Q: What is the starting design, and how does it sit on its target?

A: It is an 85-residue helical minibinder against a Curtobacterium protein annotated as polyketide cyclase / dehydrase and lipid transport. The structures are models, and every verdict on binding is a prediction drawn from them rather than a measurement.

Target sequence: MVSSVIDVSGWQMKVQWAARQQSADEIADLASQSRDRFVRAFPEFEGAWKVSSEVGSVDYRDSGAPELVRSSVLRVDGEPDPARGVSFLLLSPVVDGTYAAIRVRAGATHQTRRVAPNSVSVDFSSEEFGEPVTQSTSDPSFEAFVDLAKSLQVLWEAEGIKVADRAPED

Starting binder: SEKEKKKVKLAIKDVKLAIEDHIHESEQPSFKEIADKIGEDESLTLKQKLKKLKKIFRERAGKDFVLRAQVRILAMDIDDVYAAS

Predicted starting complex, target first:
């Protein structure tokens, strides 16, 4: 039994807020701070983070982040719809087959669903389908994950917060 | 009942909007078609429909780790849809 492997497969968090005007510069700054706070809590994921795209993942760089945010405006029938805000996914470096995902949905000024239109979510995934999600030995605890969620709630001024350690069942 | 059919319709609408928020544009039509098909399945309760959607979406993501990450986050929104219903 390898005591250095920590199973993070059930760890999920989401902070969420109601419709709010947020600029691309503001969102980029807060997203970069979210990545930085995540890396402070989970230092093994320091390095080159990526943003997902239709053609694959591209590097996420702080200097280009506002432009990436502007290009992530949600679309309806192929046309940008700024009232729905932006949506993009930050992906960590892969460490021992595990990566973290930070999903940012921000700047939505129109609520078309019964749930909050804006949120930041964090969870972990495995490169291998069906494999347990494990994390190498930086020794994070679930308490550190909860503290990160509270920090992100403050950072984004979010009204709602959820943190879970769910069983790995579906 | 008409009340239950209305709840299902609203929930499926919310799921389709969440798909637009999280899933790559190229994958959205397939995900929306699945949501509609499951929404129309009268043999399933709303809870069963939403649970089945999470399962099907996870299976569809397969080995695409970017899409898997998108689907895991979509699944959190689906849980919120159920709670709002």
């Amino acid at each position: 039994m390898v005591s250095s492997v920590i199973d993070v497969s059930g760890w999920q968090m989401k902070v969420q807020w109601a419709a709010r005007q947020q600029s691309a510069d503001e969102i980029a700054d807060l997203a970069s701070q979210s990545r930085d706070r995540f890396v402070r809590a989970f230092p093994e994921f320091e390095g080159a983070w990526k943003v997902s795209s239709e053609v694959g993942s591209v590097d996420y760089r702080d200097s280009g982040a506002p432009e990436l945010v502007r290009s992530s405006v949600l679309r309806v029938d192929g046309e940008p719809d700024p009232a729905r805000g932006v949506s993009f996914l930050l992906l960590s470096p892969v460490v021992d087959g595990t990566y973290a995902a930070i999903r940012v949905r921000a700047g939505a000024t129109h609520q078309t669903r019964r749930v909050a239109p804006n949120s930041v979510s964090v969870d972990f995934s495995s490169e291998e389908f069906g494999e347990p999600v494990t994390q190498s030995t930086s020794d994070p605890s679930f308490e550190a994950f909860v503290d990160l969620a509270k920090s992100l709630q403050v950072l984004w001024e979010a009204e709602g917060i959820k943190v879970a350690d769910r069983a790995p069942e579906d | 009942s008409e009340k239950e059919k209305k709840k299902v319709k609203l929930a499926i609408k919310d799921v389709k909007l969440a798909i637009e928020d999280h899933i790559h544009e190229s994958e959205q039509p397939s995900f929306k078609e699945i949501a509609d098909k499951i929404g129309e399945d009268e043999s399933l309760t709303l809870k069963q429909k939403l649970k089945k959607l999470k399962k099907i979406f996870r299976e569809r993501a397969g080995k695409d780790f970017v899409l898997r990450a998108q689907v895991r986050i979509l699944a959190m929104d689906i849980d919120d849809v159920y709670a709002a219903s």

Binder helix 4 lies across the target's strands, from Leu91 and Tyr99 to Lys14 and Lys162. Helix 1 offers acidic side chains to target Arg84, Arg105 and Arg114, and the loop after it meets target Ser52 and Ser53. All substitutions are in the binder.

Q: What does p.His22Gln do, in helix 1?

A: The variant ranks about level with the start, which remains the running best. Glutamine lies against target Arg103 as histidine does and keeps the backbone hydrogen bond to it, so the ring seems dispensable. Binder Asp77 loses its salt bridge to target Arg113.

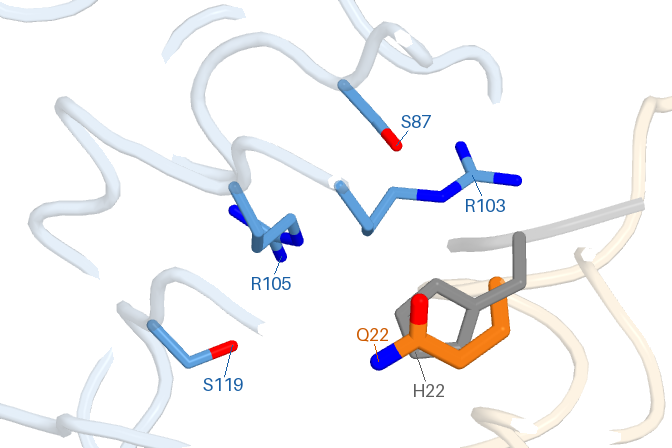
p.His22Gln near target Arg103 and Arg105, with the old side chain gray, the new one orange and target residues blue. Throughout, dashed lines are the polar contacts of just the one model drawn; some don't hold up in repeat predictions, and the text doesn't count them.

Q: What about p.Leu10Trp, p.Arg72Tyr and p.Val81Trp together?

A: This is a poorer predicted binder, with no reliable placement on the target. Tyrosine cannot reproduce Arg72's salt bridge to target Asp123, and both tryptophans add bulk where smaller residues skim target Arg114. Crowding is plausible, but no single substitution can be blamed.

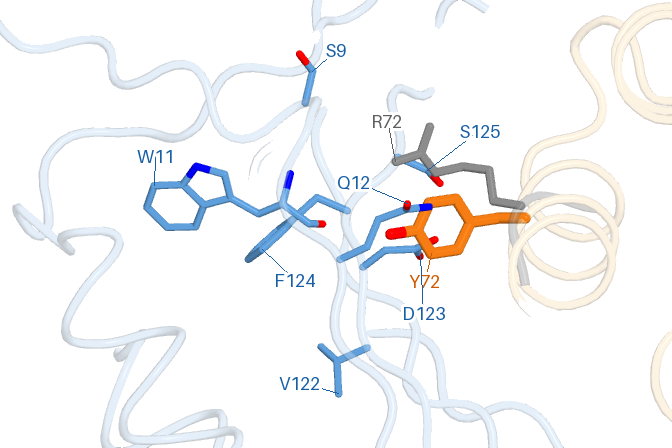
p.Arg72Tyr laid onto the earlier design's pose, near target Gln12, Asp123 and Phe124.

Q: And p.Glu20Met, in helix 1?

A: The ranking hardly moves. Glutamate forms a salt bridge with target Arg84, while methionine rests against target Val76 instead. Nonpolar contact may make up for the lost charge pair.

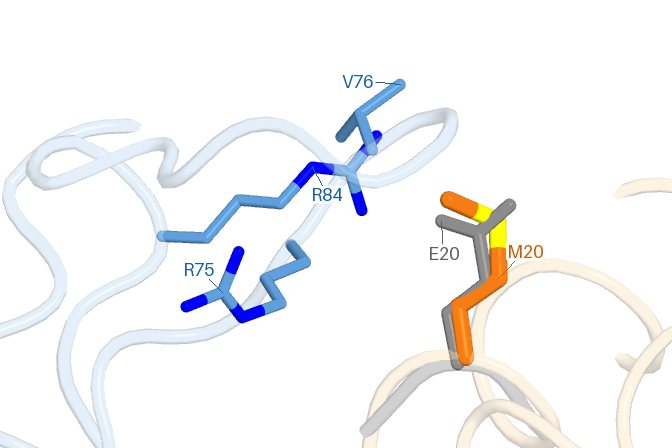
p.Glu20Met beside target Arg75, Val76 and Arg84.

Q: How does p.Lys63Asp fare, in the loop before helix 4?

A: It ranks much the same. Either side chain only grazes target Phe129, which probably explains why reversing the charge matters so little.

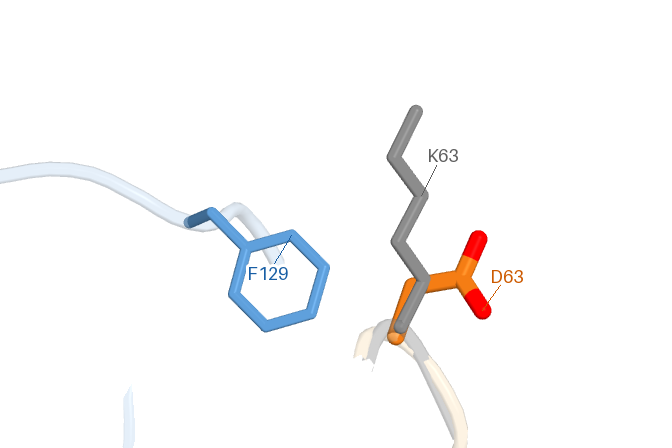
p.Lys63Asp beside target Phe129.

Q: What comes of p.Lys54Tyr, p.Arg72Lys and p.Asp79Glu?

A: Predicted binding is essentially unchanged. Tyr54, in helix 3, removes a positive charge near target Arg166 but finds no lasting partner. In helix 4, Lys72 still lies against target Asp123 without the salt bridge, while the longer Glu79 pairs with target Lys162 as well as Arg166. Gains and losses may cancel.

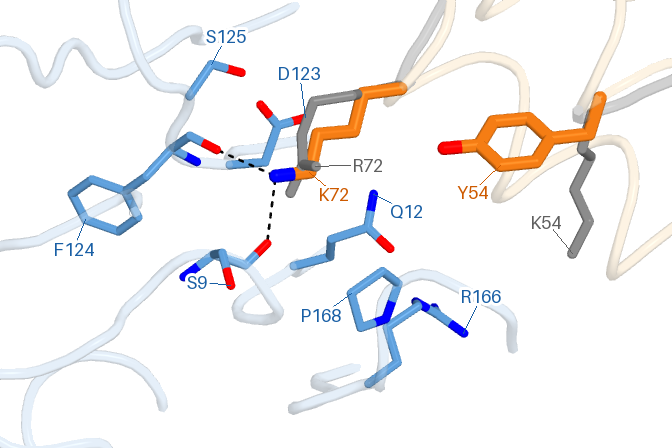
p.Arg72Lys and p.Lys54Tyr with target Gln12, Asp123 and Arg166.

Q: And p.Leu17Phe, p.Ala69Val and p.Ile73Asn?

A: The variant ranks neither better nor worse. Phe17 trades target Thr112 and Arg113 for Arg84. Val69 reaches target Leu89 and Leu91, which alanine only brushes, and Asn73 hydrogen-bonds to target Ser121. Binder Phe65, Arg72 and Met76 lose some contact, possibly offsetting those additions.

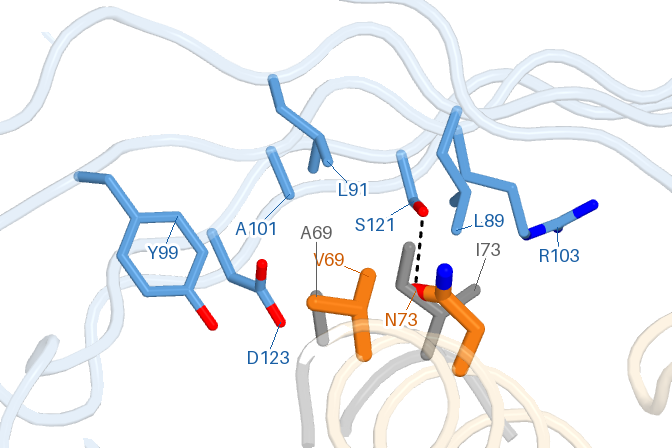
p.Ile73Asn and p.Ala69Val among target Leu89, Leu91, Arg103 and Ser121.

Q: What happens with p.His22Gln, p.Phe65Tyr and p.Val66Glu?

A: It ranks better and becomes the running best. Gln22 adds a hydrogen bond to target Arg103. At the start of helix 4, Tyr65 stays with target Tyr99 and exchanges Leu91 for Glu127. Glu66 hydrogen-bonds to target Ser52 and Ser57 and lies along Leu91, all scarcely within valine's reach.

A long side chain with a polar tip suits serines bordering a leucine. Since p.His22Gln alone is neutral, the helix 4 pair probably contributes, though neither is isolated.

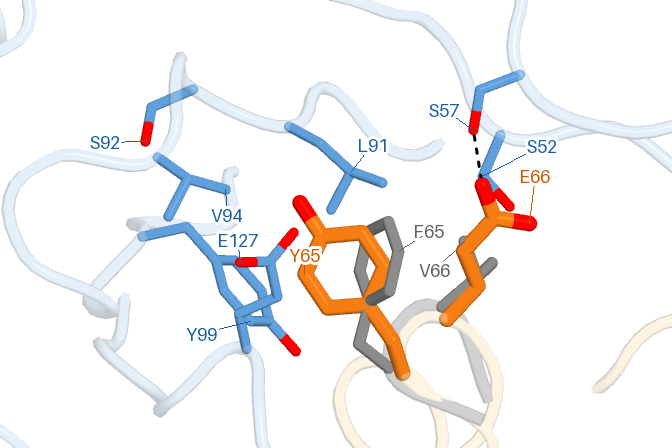
p.Phe65Tyr and p.Val66Glu with target Ser52, Ser57, Leu91, Tyr99 and Glu127.

Q: On that background, what of p.Arg68Phe, p.Arg72Gly and p.Asp79Glu?

A: The variant ranks far worse, and its position on the target is uncertain. Phenylalanine cannot make Arg68's side-chain hydrogen bonds to target Ser125 and the Ser126 backbone. Glycine removes Arg72's salt bridge to target Asp123 and may loosen helix 4. Glu79 is tolerated in an earlier variant, so suspicion falls mainly on the other two.

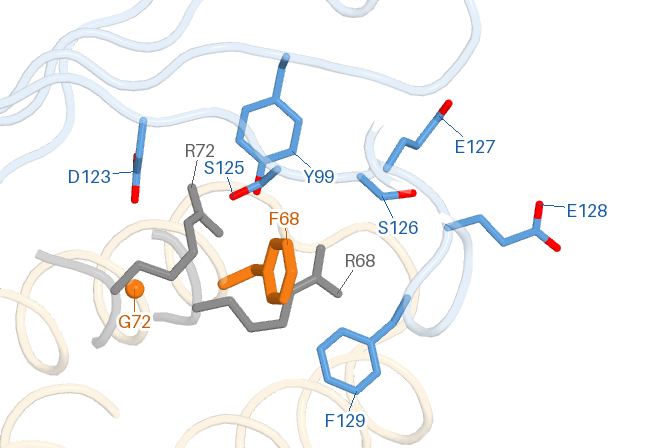
p.Arg68Phe and p.Arg72Gly near target Asp123, Ser125, Ser126 and Phe129.

Q: What does p.Tyr82Leu do, near the end of helix 4?

A: It gives a far better predicted binder, the new running best. Neither side chain has a lasting contact with the target. Elsewhere, binder Ser26 and Arg72 gain backbone hydrogen bonds to target Glu54 and Gln12, respectively, while Arg68 and Arg72 shed other contacts. Leucine favors helices and might help the binder settle, but the contacts do not explain so large a gain.

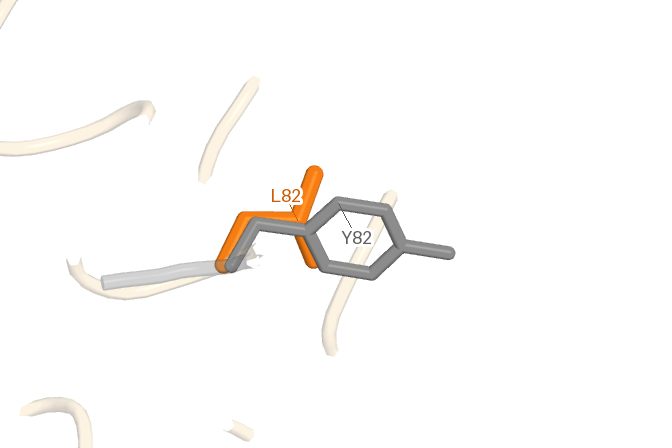
p.Tyr82Leu, with no target residue close enough to be drawn.

Q: And p.Glu33Lys, p.Lys63Asn and p.Gln70Met?

A: Together they rank better and are carried into the running best. Positions 33, in helix 2, and 63 stay clear of the target. Met70, in helix 4, settles against target Leu89, which glutamine only skims, and binder His24 gains contact with target Ser52. A flexible nonpolar side chain beside a leucine is the likeliest explanation, though the substitutions arrive together.

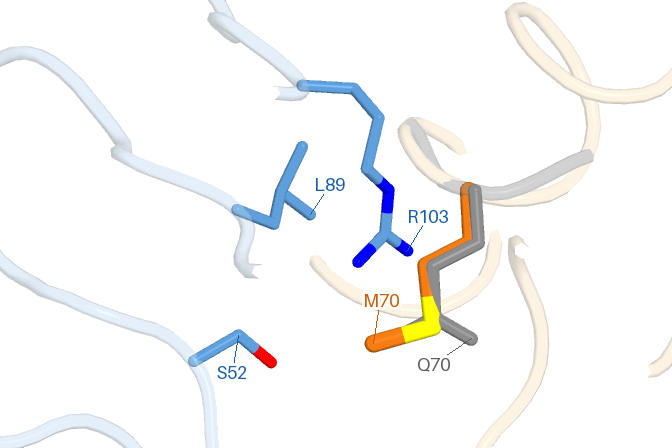
p.Gln70Met with target Ser52, Leu89 and Arg103.

Q: How about reversing a charge with p.Arg72Asp?

A: The ranking stays about where it is. Arginine pairs with target Asp123 and hydrogen-bonds to Ser125. Aspartate sits near the like-charged Asp123 but forms a salt bridge with target Arg166, and the backbone hydrogen bond to Gln12 survives. With both charges nearby, this site appears to accept either sign.

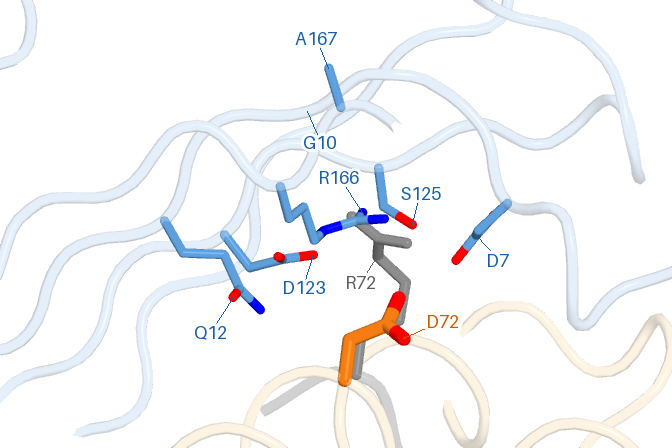
p.Arg72Asp with target Gln12, Asp123, Ser125 and Arg166.

Q: What about p.Leu10Val, p.Tyr65Leu and p.Arg72Ala?

A: As a predicted binder, it is on a par with the running best. Val10 leans on target Arg114, and Leu65 contacts target Tyr99 and Glu127. Ala72 keeps only the backbone hydrogen bond to target Gln12. Binder Glu25 and Glu66 gain contacts that may compensate, but neither Arg72's side chain nor a ring at 65 looks essential.

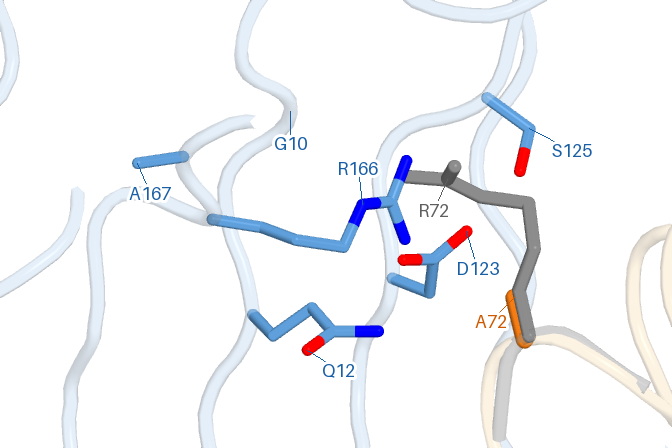
p.Arg72Ala near target Gln12, Asp123 and Ser125.

Q: What follows from p.Leu17Glu, p.His24Asn and p.Met70Gln?

A: A far poorer predicted binder results. Glu17 reaches target Arg113, but Asn24 gives up histidine's close fit and hydrogen bonds along target Ser52 to Glu54. Binder Ser26 also loses hold of Glu54, and Gln70 withdraws from target Leu89. Weakening these neighboring patches together may account for the drop.

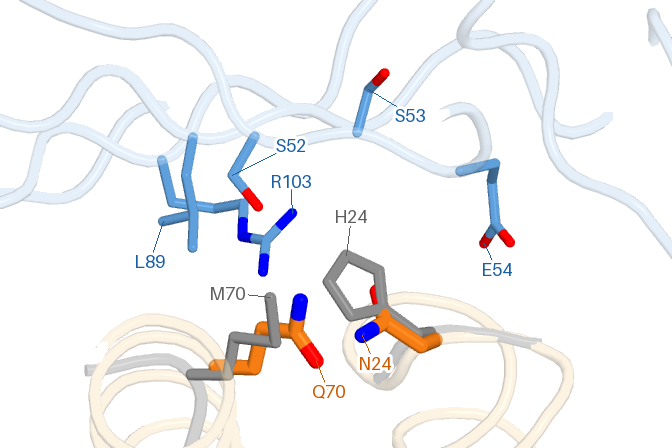
p.His24Asn and p.Met70Gln with target Ser52, Ser53, Glu54 and Leu89.

Q: And p.Leu17Lys, p.Gln22Tyr and p.Met70Gln?

A: This too ranks far worse. Lys17 makes a backbone hydrogen bond to target Arg84 but brings a like charge close to it. Tyr22 trades a hydrogen bond to target Arg103 for one to Ser119. Again Gln70 loses the fit against target Leu89, and binder His24 slips from target Ser52 and Ser53. The recurrence suggests Met70 matters, without isolating it.

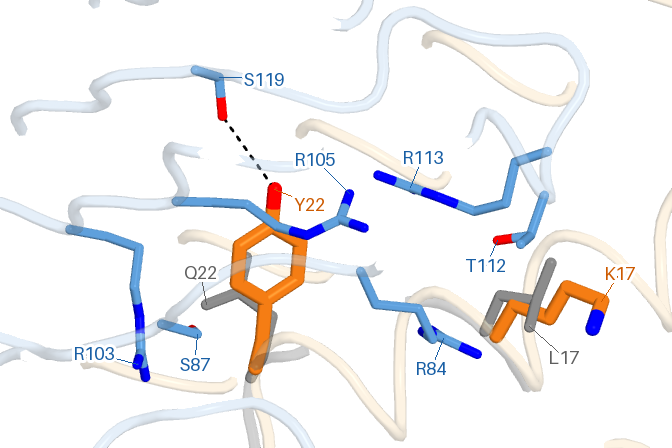
p.Gln22Tyr and p.Leu17Lys with target Arg84, Arg103, Arg113 and Ser119.

Q: How do p.Asp14Ser, p.Lys54His and p.Tyr65Asp fare?

A: They rank far worse, with no dependable model of the complex. Serine cannot keep Asp14's salt bridge to target Arg114, and position 54 has little contact to lose. Aspartate replaces a ring resting on target Val94 and Tyr99 with a short, charged group near Glu127, plausibly a poor match.

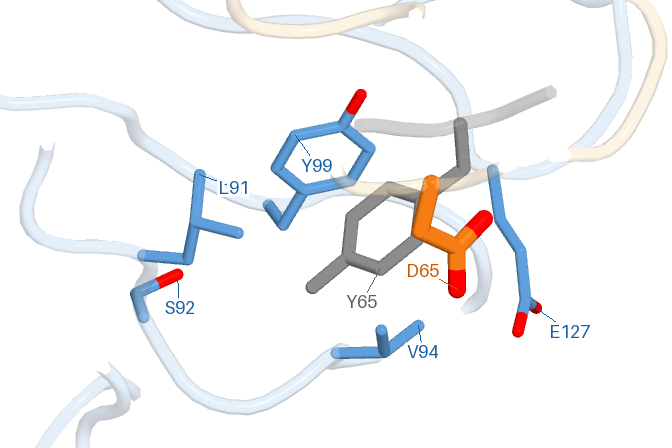
p.Tyr65Asp near target Val94, Tyr99 and Glu127.

Q: What about p.Asp21Tyr, p.Glu66Gln and p.Asp80Gln?

A: The variant is a much poorer predicted binder. Tyr21, in helix 1, touches target Leu74 and Val115 but forfeits the salt bridges to Arg84 and Arg105. Gln80, in helix 4, replaces salt bridges to target Lys14 and Lys162 with hydrogen bonds to Lys14 and Gln16. Gln66 keeps glutamate's contacts, so the charges lost at 21 and 80 are the likelier cause.

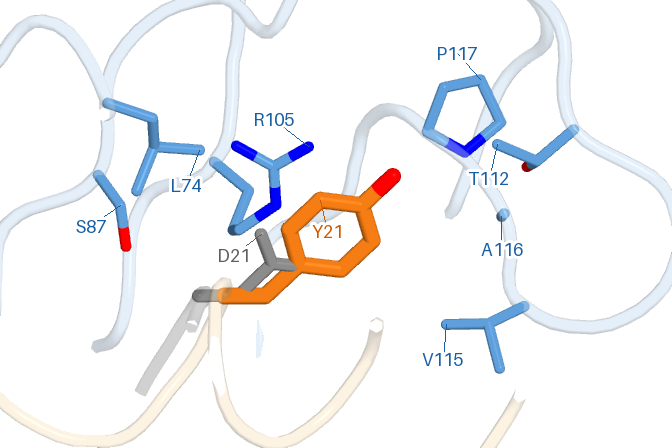
p.Asp21Tyr with target Leu74, Arg105 and Val115.

Q: And p.Asp21Gly, p.Tyr65Phe and p.Ala75Val?

A: Here the ranking is far worse as well. Gly21 retains only the backbone hydrogen bond to target Ser87, losing the arginine salt bridges, and may destabilize helix 1. Phe65 still meets target Tyr99, and Val75 has no lasting target contact. As with tyrosine at 21, the missing acid is the leading suspect.

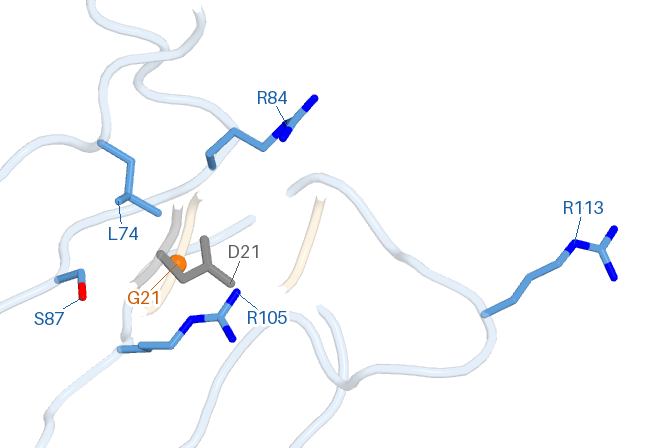
p.Asp21Gly near target Arg84, Ser87 and Arg105.

Q: What do p.Gln22Glu, p.Ser26Pro and p.Tyr65Glu do?

A: The variant ranks far worse and cannot be placed with confidence. Glu22 might be expected to suit target Arg103. However, proline at 26, early in helix 2, lacks the hydroxyl and backbone NH with which serine can bond to target Glu54. Glu65 again puts an acid on the target's Val94 and Tyr99 patch. Either could contribute.

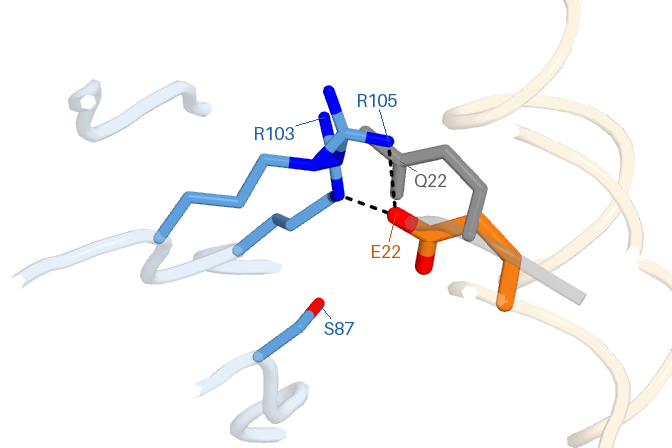
p.Gln22Glu near target Ser87, Arg103 and Arg105.

Q: Which design is best overall?

A: The one carrying p.His22Gln, p.Glu33Lys, p.Lys63Asn, p.Phe65Tyr, p.Val66Glu, p.Gln70Met and p.Tyr82Leu. It ranks far better than the start, and its interface is predicted with confidence.

Final binder: SEKEKKKVKLAIKDVKLAIEDQIHESEQPSFKKIADKIGEDESLTLKQKLKKLKKIFRERAGNDYELRAMVRILAMDIDDVLAAS

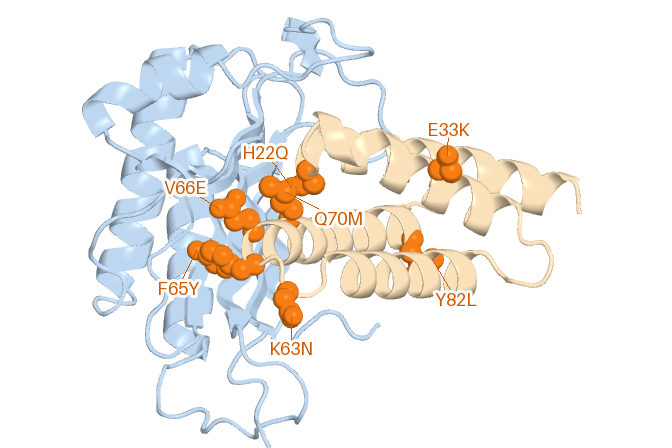
The whole final complex, with the target pale blue, the binder pale orange and side chains that differ from the start as orange spheres.

Q: What does this target want from a binder?

A: The predictions favor acids facing its basic residues: binder Asp21 at target Arg84 and Arg105, Asp80 at Lys14 and Lys162, Asp77 at Lys14 and Arg105, and Asp14 at Arg114. Of these, Asp21 has the most support. They also favor binder His24 and Ser26 hydrogen-bonding along target Ser52 to Glu54, with glutamine or histidine at 22 beside Arg103.

On helix 4, they favor an aromatic residue or leucine at 65 against target Tyr99, a long polar side chain at 66 reaching Ser52, and methionine at 70 on Leu89. Binder Arg68, Ile73 and Met76 fill out that face. Leucine at 82 is strongly favored over tyrosine despite lying off the interface, while positions 20, 63 and 72 show some freedom.

They argue against removing the acid at 21, putting an acid at 65, returning 70 to glutamine, disturbing 24 or 26, and adding several bulky rings at once. These warnings all come from combined substitutions, so each individual cause remains an inference.